# Side-chain preferences of a minibinder against a SnoaL-like protein

The target is a SnoaL-like domain-containing protein from Actinomycetes, possibly represented by a single domain. Its site centres on an alanine-rich helix, bordered by loops, strand residues and a helical segment near the C-terminus.

Target sequence: MNHERMVREMCAAVDAGEAEAFAAWFADDATYVFANNEPLIGRAAITAATAGATAALPWVRHTVDQIAPVGEDQLFCRFTIETESPAGKPLVLPCVTVIRLADEKVVDYRVHTDLTPALDRSGSAG

Starting minibinder, 79 residues: QDYAKLFPDNLSPEERKQIVQAFKQFLQWAKAAAPEETYQELKQMVKDTGGASPKDFKKLLVGFKESFIQAIEDARAAQ

This is the structural model for those sequences.
């Protein structure tokens, strides 16, 4: 499996709002964790979460800054996320995603980022 | 129509539970972004979806997503 191609294709699917294409990289019973949220289990829930998250933003772009293998089955991925605040202000947000692989599928996917600035309507006054 | 294609018609009870959990987490984001009345309406839709029969679940799921997108757009316009 080409890890860089996988990561870049997963990011491209999210950026294009293609939640099913993103979720297709996952095993049927994979774990997905976004920030401080409780884990979601399974491809259907991952599709729902991805579709909802991409719909909440007017647009999003992931730049793959680094893909660092850790052990035999994990990737630590550093991304730069670009999007807009609700007021239309450009945002550049850091992200680290930790991916665990088994049998050429993603079995655990943990997103470490804070998208609050992209969702907070009150930010420009402050 | 495209949203109807995201989910198979034969979702298991556990798959449906996990989808509702995803919407609860997504609804938490809506709490920060949408007016209180709109948030309460979306919260009720999530509750209705969680209690729906298998036949009605997919219809309510699609309806929730459409309503959520509209609520975000309305909240953005109210700025």
């Amino acid at each position: 499996m080409n890890h860089e191609r996988m990561v870049r294709e997963m990011c491209a699917a999210v950026d294009a709002g293609e939640a099913e294409a993103f979720a297709a990289w996952f095993a049927d019973d994979a774990t997905y964790v976004f920030a401080n949220n409780e884990p979601l289990i399974g491809r259907a829930a991952i599709t729902a979460a991805t579709a909802g998250a991409t719909a909440a933003l007017p647009w999003v772009r992931h730049t793959v800054d680094q893909i660092a293998p850790v052990g035999e089955d994990q990737l630590f991925c550093r991304f730069t996320i670009e999007t807009e605040s609700p007021a239309g202000k450009p945002l550049v947000l850091p992200c680290v995603t930790v991916i665990r692989l088994a049998d050429e599928k993603v079995v655990d996917y943990r997103v470490h980022t804070d998208l609050t600035p992209a969702l907070d309507r009150s930010g420009s006054a402050g | 129509q495209d949203y109807a294609k995201l989910f198979p018609d034969n979702l298991s009870p556990e798959e449906r539970k996990q989808i509702v959990q995803a919407f609860k987490q997504f609804l938490q984001w809506a709490k920060a972004a949408a007016p209180e009345e709109t948030y309460q309406e979306l919260k009720q839709m999530v509750k209705d979806t969680g209690g729906a029969s298998p036949k009605d679940f997919k219809k309510l799921l699609v309806g929730f997503k459409e309503s959520f997108i509209q609520a975000i757009e309305d909240a953005r316009a109210a700025q």

All structures and outcomes here come from computational prediction, not experiment. Each mutant is built on and compared with the running best, initially the starting design. Target residues are identified as such; all others belong to the binder.

## Mutant 1

Phe26 to Ser brings a large improvement in predicted engagement of the target. In the binder's first helix, phenylalanine lies against target Gly52, Ala53 and Ala56, whereas serine only grazes that surface. Ala22, Trp29 and Ala32 gain contacts, suggesting that removing the ring lets the helices settle together. This mutant becomes the running best.

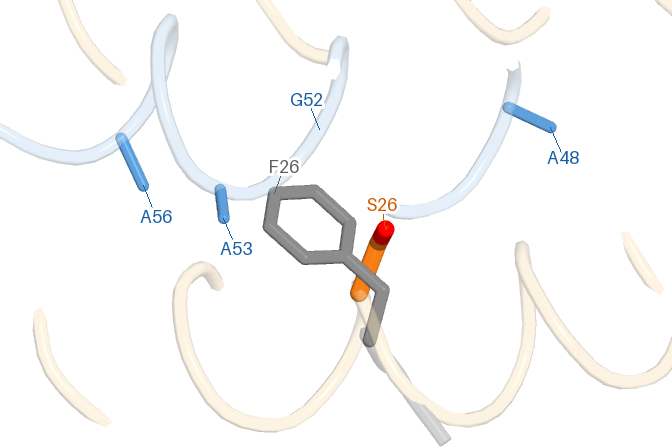
Phe26 to Ser beside target Gly52, Ala53 and Ala56, with the old side chain gray, the new orange and target residues blue. Only one of the repeated predictions is pictured each time, with dashes for its possible hydrogen bonds; a bond that most other predictions lack is treated as absent in the text.

## Mutant 2

Gln25 to Asn with Arg76 to Tyr greatly weakens the modelled interface. The shorter amide loses target Leu40 and a hydrogen bond to target Asn37. In the third helix, Arg76 hydrogen-bonds to the backbone of target Ala55, Ala56 and Leu57; tyrosine instead rests on target Pro86. Either edit could be responsible on this evidence.

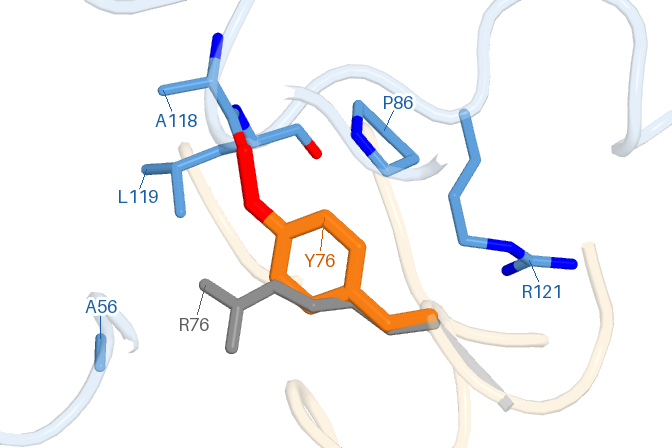
Arg76 to Tyr near target Ala56 and Pro86, with the old binder overlaid on the new pose.

## Mutant 3

The form carrying Gln25 to Arg and Ala32 to Trp is predicted to grip far less tightly. Arginine gives up hydrogen bonds to target Asn37 and Glu38. Tryptophan reaches more surface, but backbone bonds from positions 32 and 34 to target Arg121 disappear. Extra bulk apparently fails to repay these polar losses.

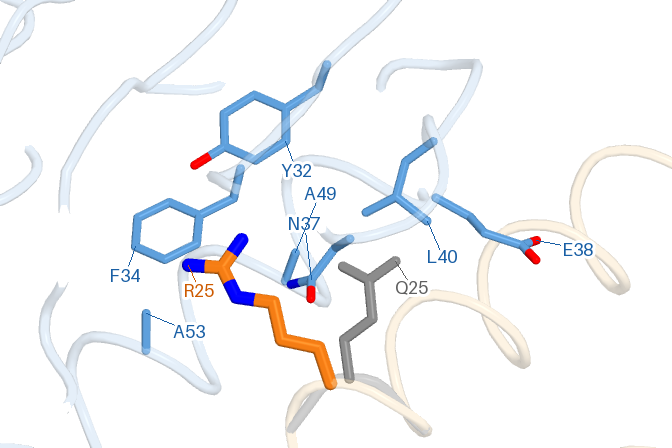
Gln25 to Arg beside target Asn37, Glu38 and Leu40.

## Mutant 4

For Trp29 to Gln, Ala32 to Trp and Arg76 to Leu, the computed consequence for complex formation is a large loss. Trp29 sits among target Phe34, Ala53, Ala56, Leu57, Leu115 and Leu119, of which polar glutamine retains only the last. Vacating this hydrophobic patch is plausibly costly, although Arg76's hydrogen bonds also vanish.

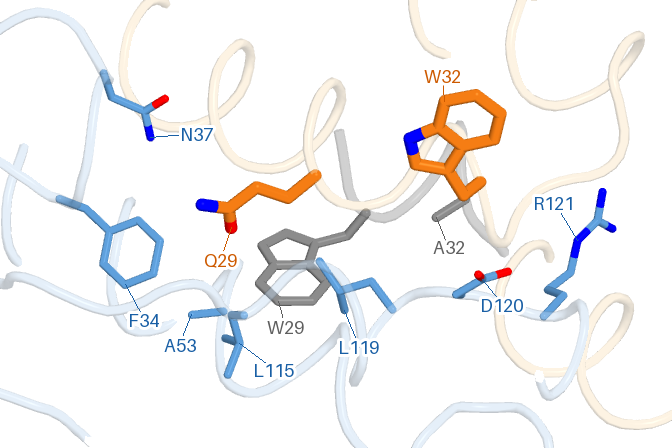
Trp29 to Gln and Ala32 to Trp near target Phe34, Leu119 and Arg121.

## Mutant 5

With Gln21 to Leu in place, predicted binding stays about level. Both side chains lean on target Leu40, so this contact seems not to require an amide. The running best keeps glutamine.

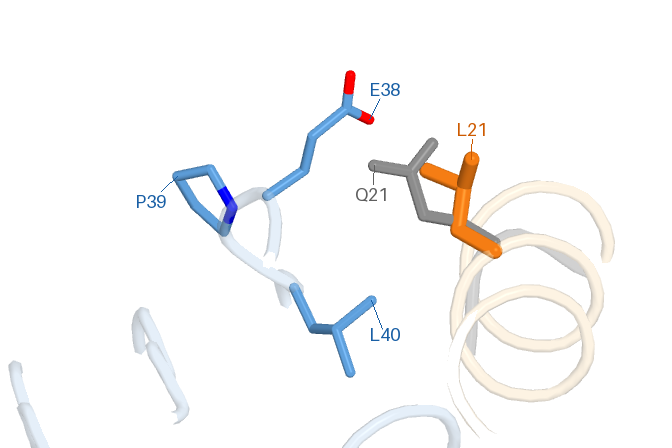
Gln21 to Leu beside target Glu38, Pro39 and Leu40.

## Mutant 6

The outcome of Ile19 to Trp is a large loss of predicted engagement. Tryptophan keeps target Ala44 and adds target Ala48, but Phe7 loses both, and Leu6 leaves target Thr47. The indole probably crowds the binder's N-terminal loop off the target helix.

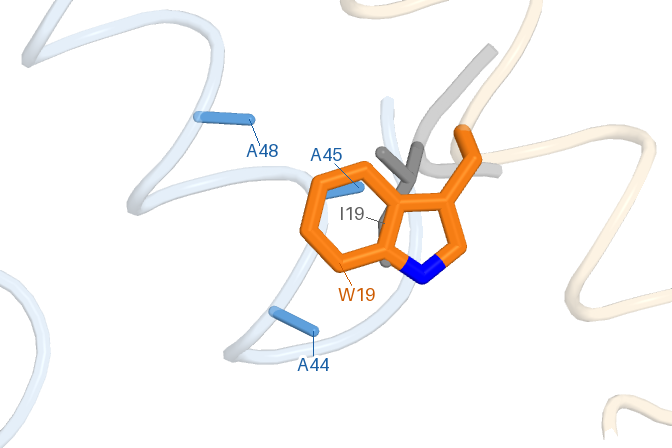
Ile19 to Trp beside target Ala44, Ala45 and Ala48.

## Mutant 7

Gln25 to Asn alone leaves the modelled interface about as strong. Asparagine preserves the backbone bond to target Glu38, and new contacts from Gln21 and Ile69 may offset its shorter reach. The edit is not retained, but its neutrality implicates Arg76 to Tyr in mutant 2.

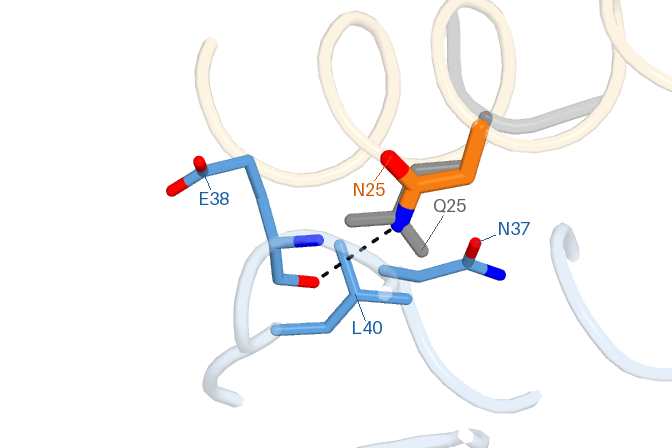
Gln25 to Asn beside target Asn37, Glu38 and Leu40.

## Mutant 8

The form with Ala22 to Lys and Phe68 to Leu is expected to grip much less tightly. Ala22 nestles among target Leu40, Ala45, Ala48 and Ala49, while Phe68 covers target Gly52. The mutant cannot be placed reliably, so its contacts are unknown. A long, charged lysine probably fits that small nonpolar space poorly, but neither edit is isolated.

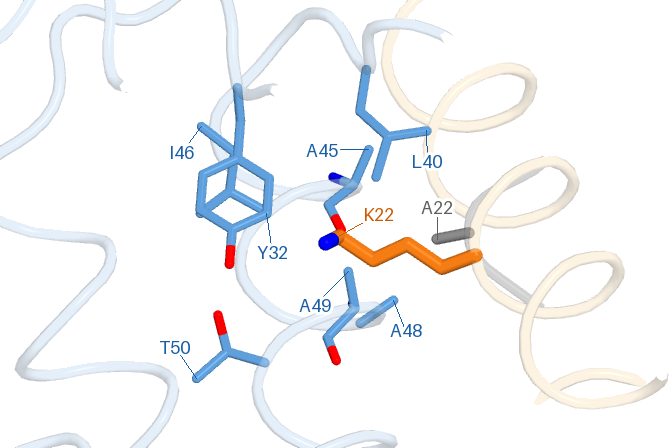
Ala22 to Lys near target Leu40, Ala45 and Ala49, with the mutant overlaid on the earlier pose.

## Mutant 9

Gln18 to Phe, Trp29 to Leu and Arg76 to Val together carry a large predicted cost for complex formation. Phenylalanine forfeits a hydrogen bond to the backbone of target Ile41, leucine covers only part of tryptophan's patch, and valine finds no lasting partner. Any of these may contribute.

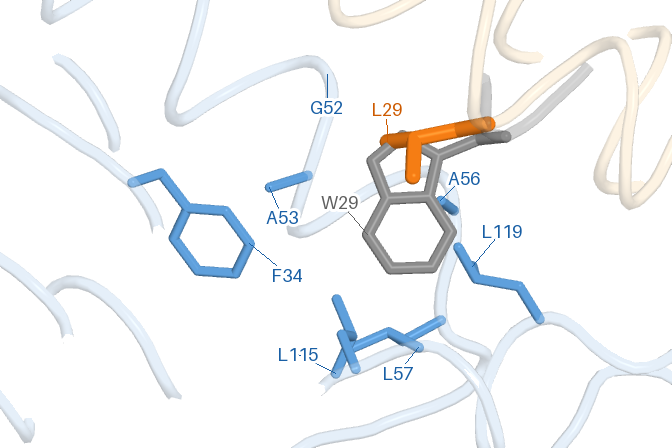
Trp29 to Leu among target Phe34, Ala53, Ala56 and Leu119.

## Mutant 10

With Ala33 to Leu and Arg76 to Glu in place, computed binding falls sharply. Leu33 trades a backbone bond to target Arg121 for packing against target Leu57, Ser85 and Leu91. Glutamate makes no stable contact, plausibly because a carboxylate cannot donate hydrogen bonds to backbone carbonyls as arginine does. Each edit's share is unresolved.

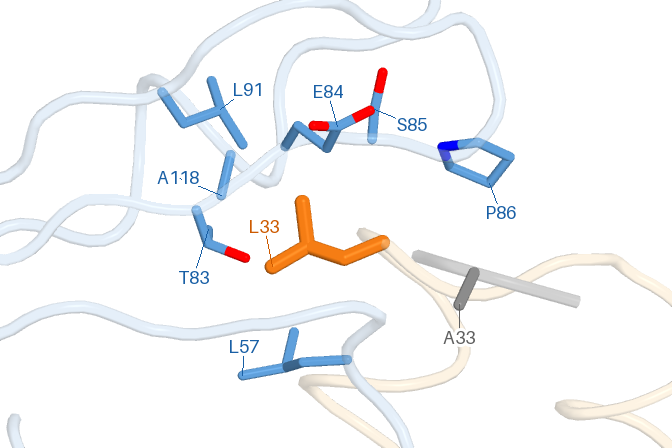
Ala33 to Leu near target Leu57, Ser85 and Leu91, with the old binder overlaid on the new pose.

## Mutant 11

The outcome of Gln21 to Ile, Phe23 to Ala and Ile72 to Met is improved predicted engagement. Position 21 now meets target Glu38 as well as target Leu40, position 23 releases target Ala48, and position 72 stays against target Ala56. Gln79 also reaches target Ala87. Redistributed packing may explain the gain, and all three edits enter the running best.

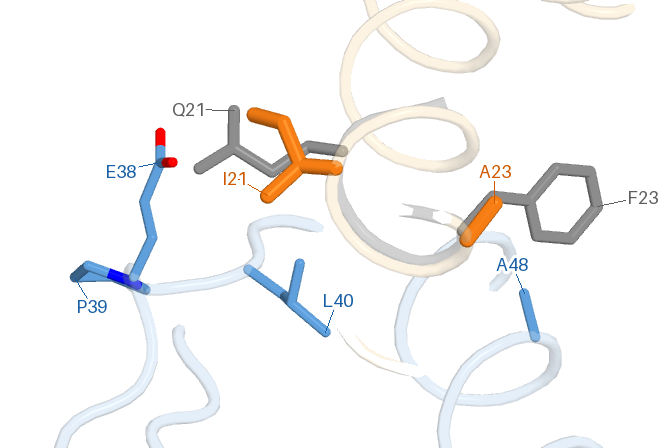
Gln21 to Ile and Phe23 to Ala near target Glu38, Leu40 and Ala48.

## Mutant 12

Ser26 to Asn leaves the modelled interface essentially as strong. Asparagine contacts target Gly52 more fully and bonds to the backbone of target Ala48, while Phe68 and Gln79 lose contacts. A modest polar residue seems acceptable here, but serine stays.

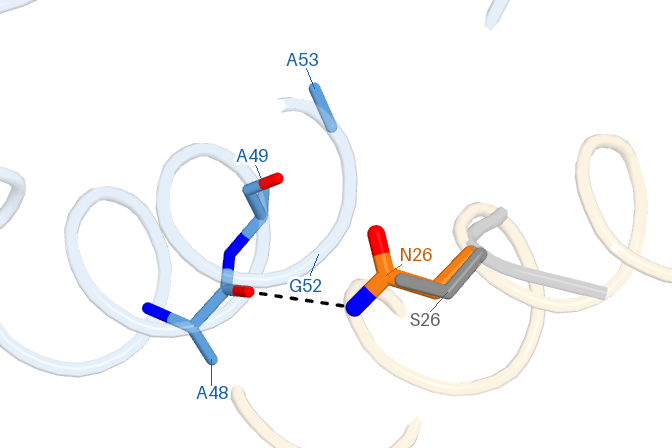
Ser26 to Asn beside target Ala48 and Gly52.

## Mutant 13

The form combining Phe7 to Met, Ala22 to Trp and Gln25 to Tyr is predicted to grip far less tightly. Both new aromatic residues make fresh interactions, but the binder shifts: position 7 disengages, Leu6 leaves target Thr47, and Ile19 leaves target Ala44. Crowding at position 22 would agree with mutant 8, though other edits accompany both.

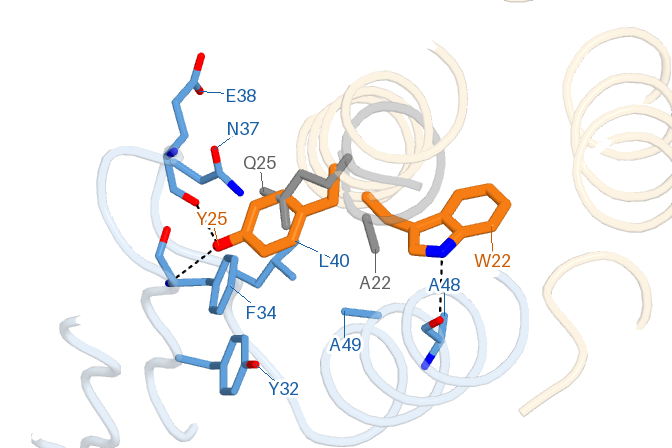
Gln25 to Tyr and Ala22 to Trp near target Phe34, Leu40 and Ala48.

## Mutant 14

For Ala34 to Gly and Phe68 to Arg, the expected consequence for complex formation is a large loss. Glycine loses the backbone bond to target Arg121. Arg68 leaves target Gly52 for target Leu57 and Pro58, while Met72 and Arg76 lose contacts nearby. The two arginines may compete for one site, and a more flexible loop could add to the cost.

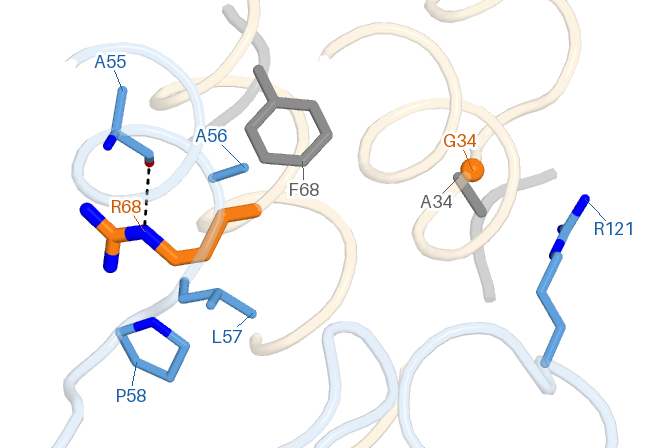
Phe68 to Arg and Ala34 to Gly near target Ala56, Pro58 and Arg121, with the old binder overlaid on the new pose.

## Mutant 15

With Lys65 to Leu and Ile69 to Ala in place, predicted binding rises. Lysine brushes target Ala48 and Gly52, whereas leucine has no persistent contact; position 69 skims target Ala55 either way. The contacts do not explain the gain. Both edits join the running best.

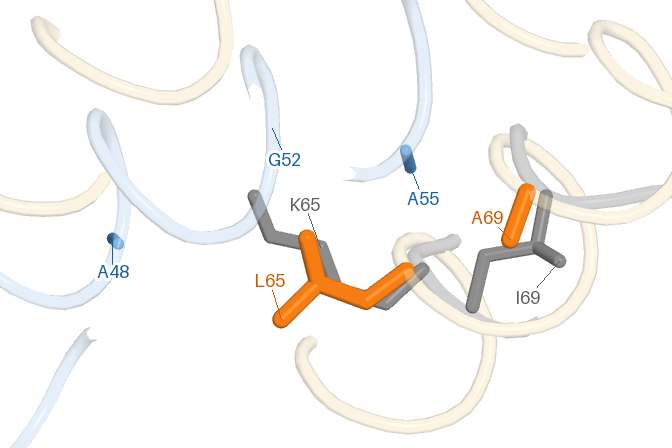
Lys65 to Leu and Ile69 to Ala near target Ala48, Gly52 and Ala55.

## Mutant 16

Gln18 to Met produces no clear change in predicted engagement. Methionine loses the backbone bond to target Ile41 but still lies against that residue and adds target Leu40, apparently an even exchange. Glutamine is kept.

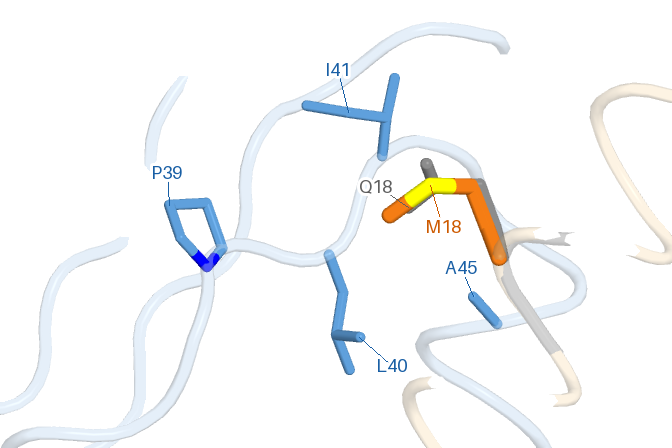
Gln18 to Met beside target Leu40 and Ile41.

## Mutant 17

Gln25 to Met leaves the modelled interface similarly strong. Methionine preserves packing against target Asn37 and Leu40 without the backbone bond to target Glu38, suggesting that this bond is dispensable. The edit is not carried forward.

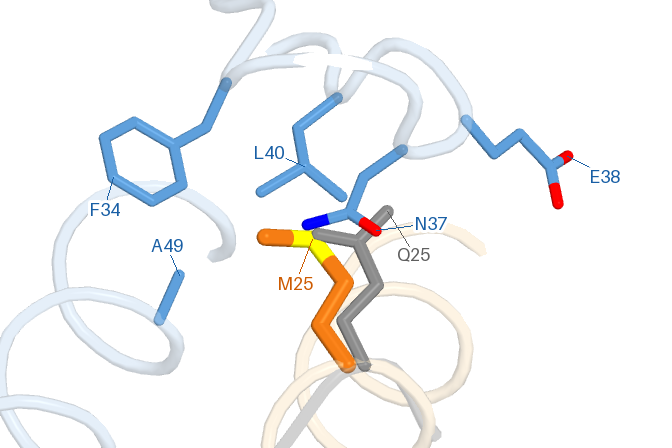
Gln25 to Met beside target Asn37, Glu38 and Leu40.

## Mutant 18

The Gln18 to His form is expected to grip about as tightly. Histidine reproduces both the packing and the backbone hydrogen bond at target Ile41, its ring seemingly standing in for the amide. The running best is unchanged.

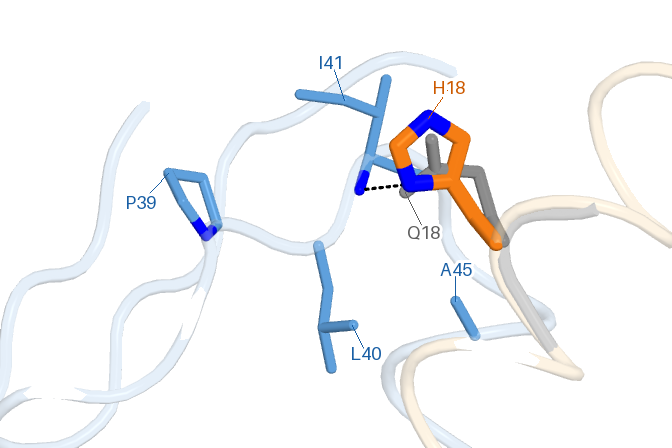
Gln18 to His beside target Leu40 and Ile41.

## The final design and what the target favors

The best design overall is mutant 15, which combines Gln21 to Ile, Phe23 to Ala, Phe26 to Ser, Lys65 to Leu, Ile69 to Ala and Ile72 to Met. Its interface is confidently predicted and ranks far above the start.

Final sequence: QDYAKLFPDNLSPEERKQIVIAAKQSLQWAKAAAPEETYQELKQMVKDTGGASPKDFKKLLVGFLESFAQAMEDARAAQ

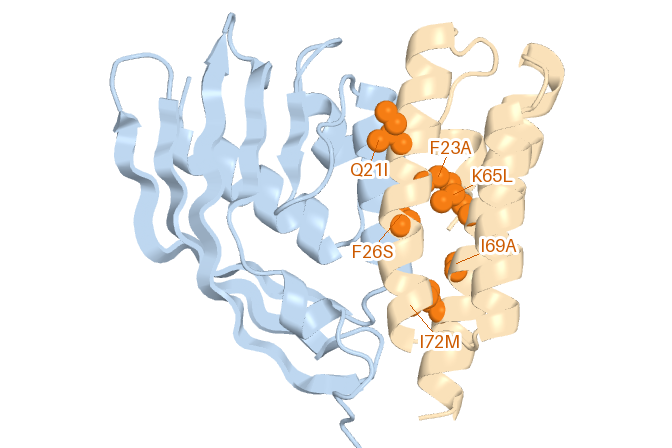
The final complex, with the target pale blue, the binder pale orange and side chains differing from the start as orange spheres.

The predictions favor a first helix that lies close against the target's alanine-rich surface, with a small residue such as serine or asparagine at 26. Combined edits suggest keeping alanine at 22 and tryptophan at 29, where it fills the hydrophobic patch. Positions facing the target's Asn37 to Ile41 loop are more permissive: 18 accepts glutamine, methionine or histidine, 21 glutamine, leucine or isoleucine, and 25 glutamine, asparagine or methionine.

In the third helix, the favored arrangement lays Phe68 and Met72 over target Ala55 and Ala56, includes the Leu65 and Ala69 pair, and lets Arg76 bond to the backbone at the target helix's end. The predictions argue against bulky rings at 19 and 26, against replacing Arg76 and, less directly, against enlarging position 22 or shrinking position 29.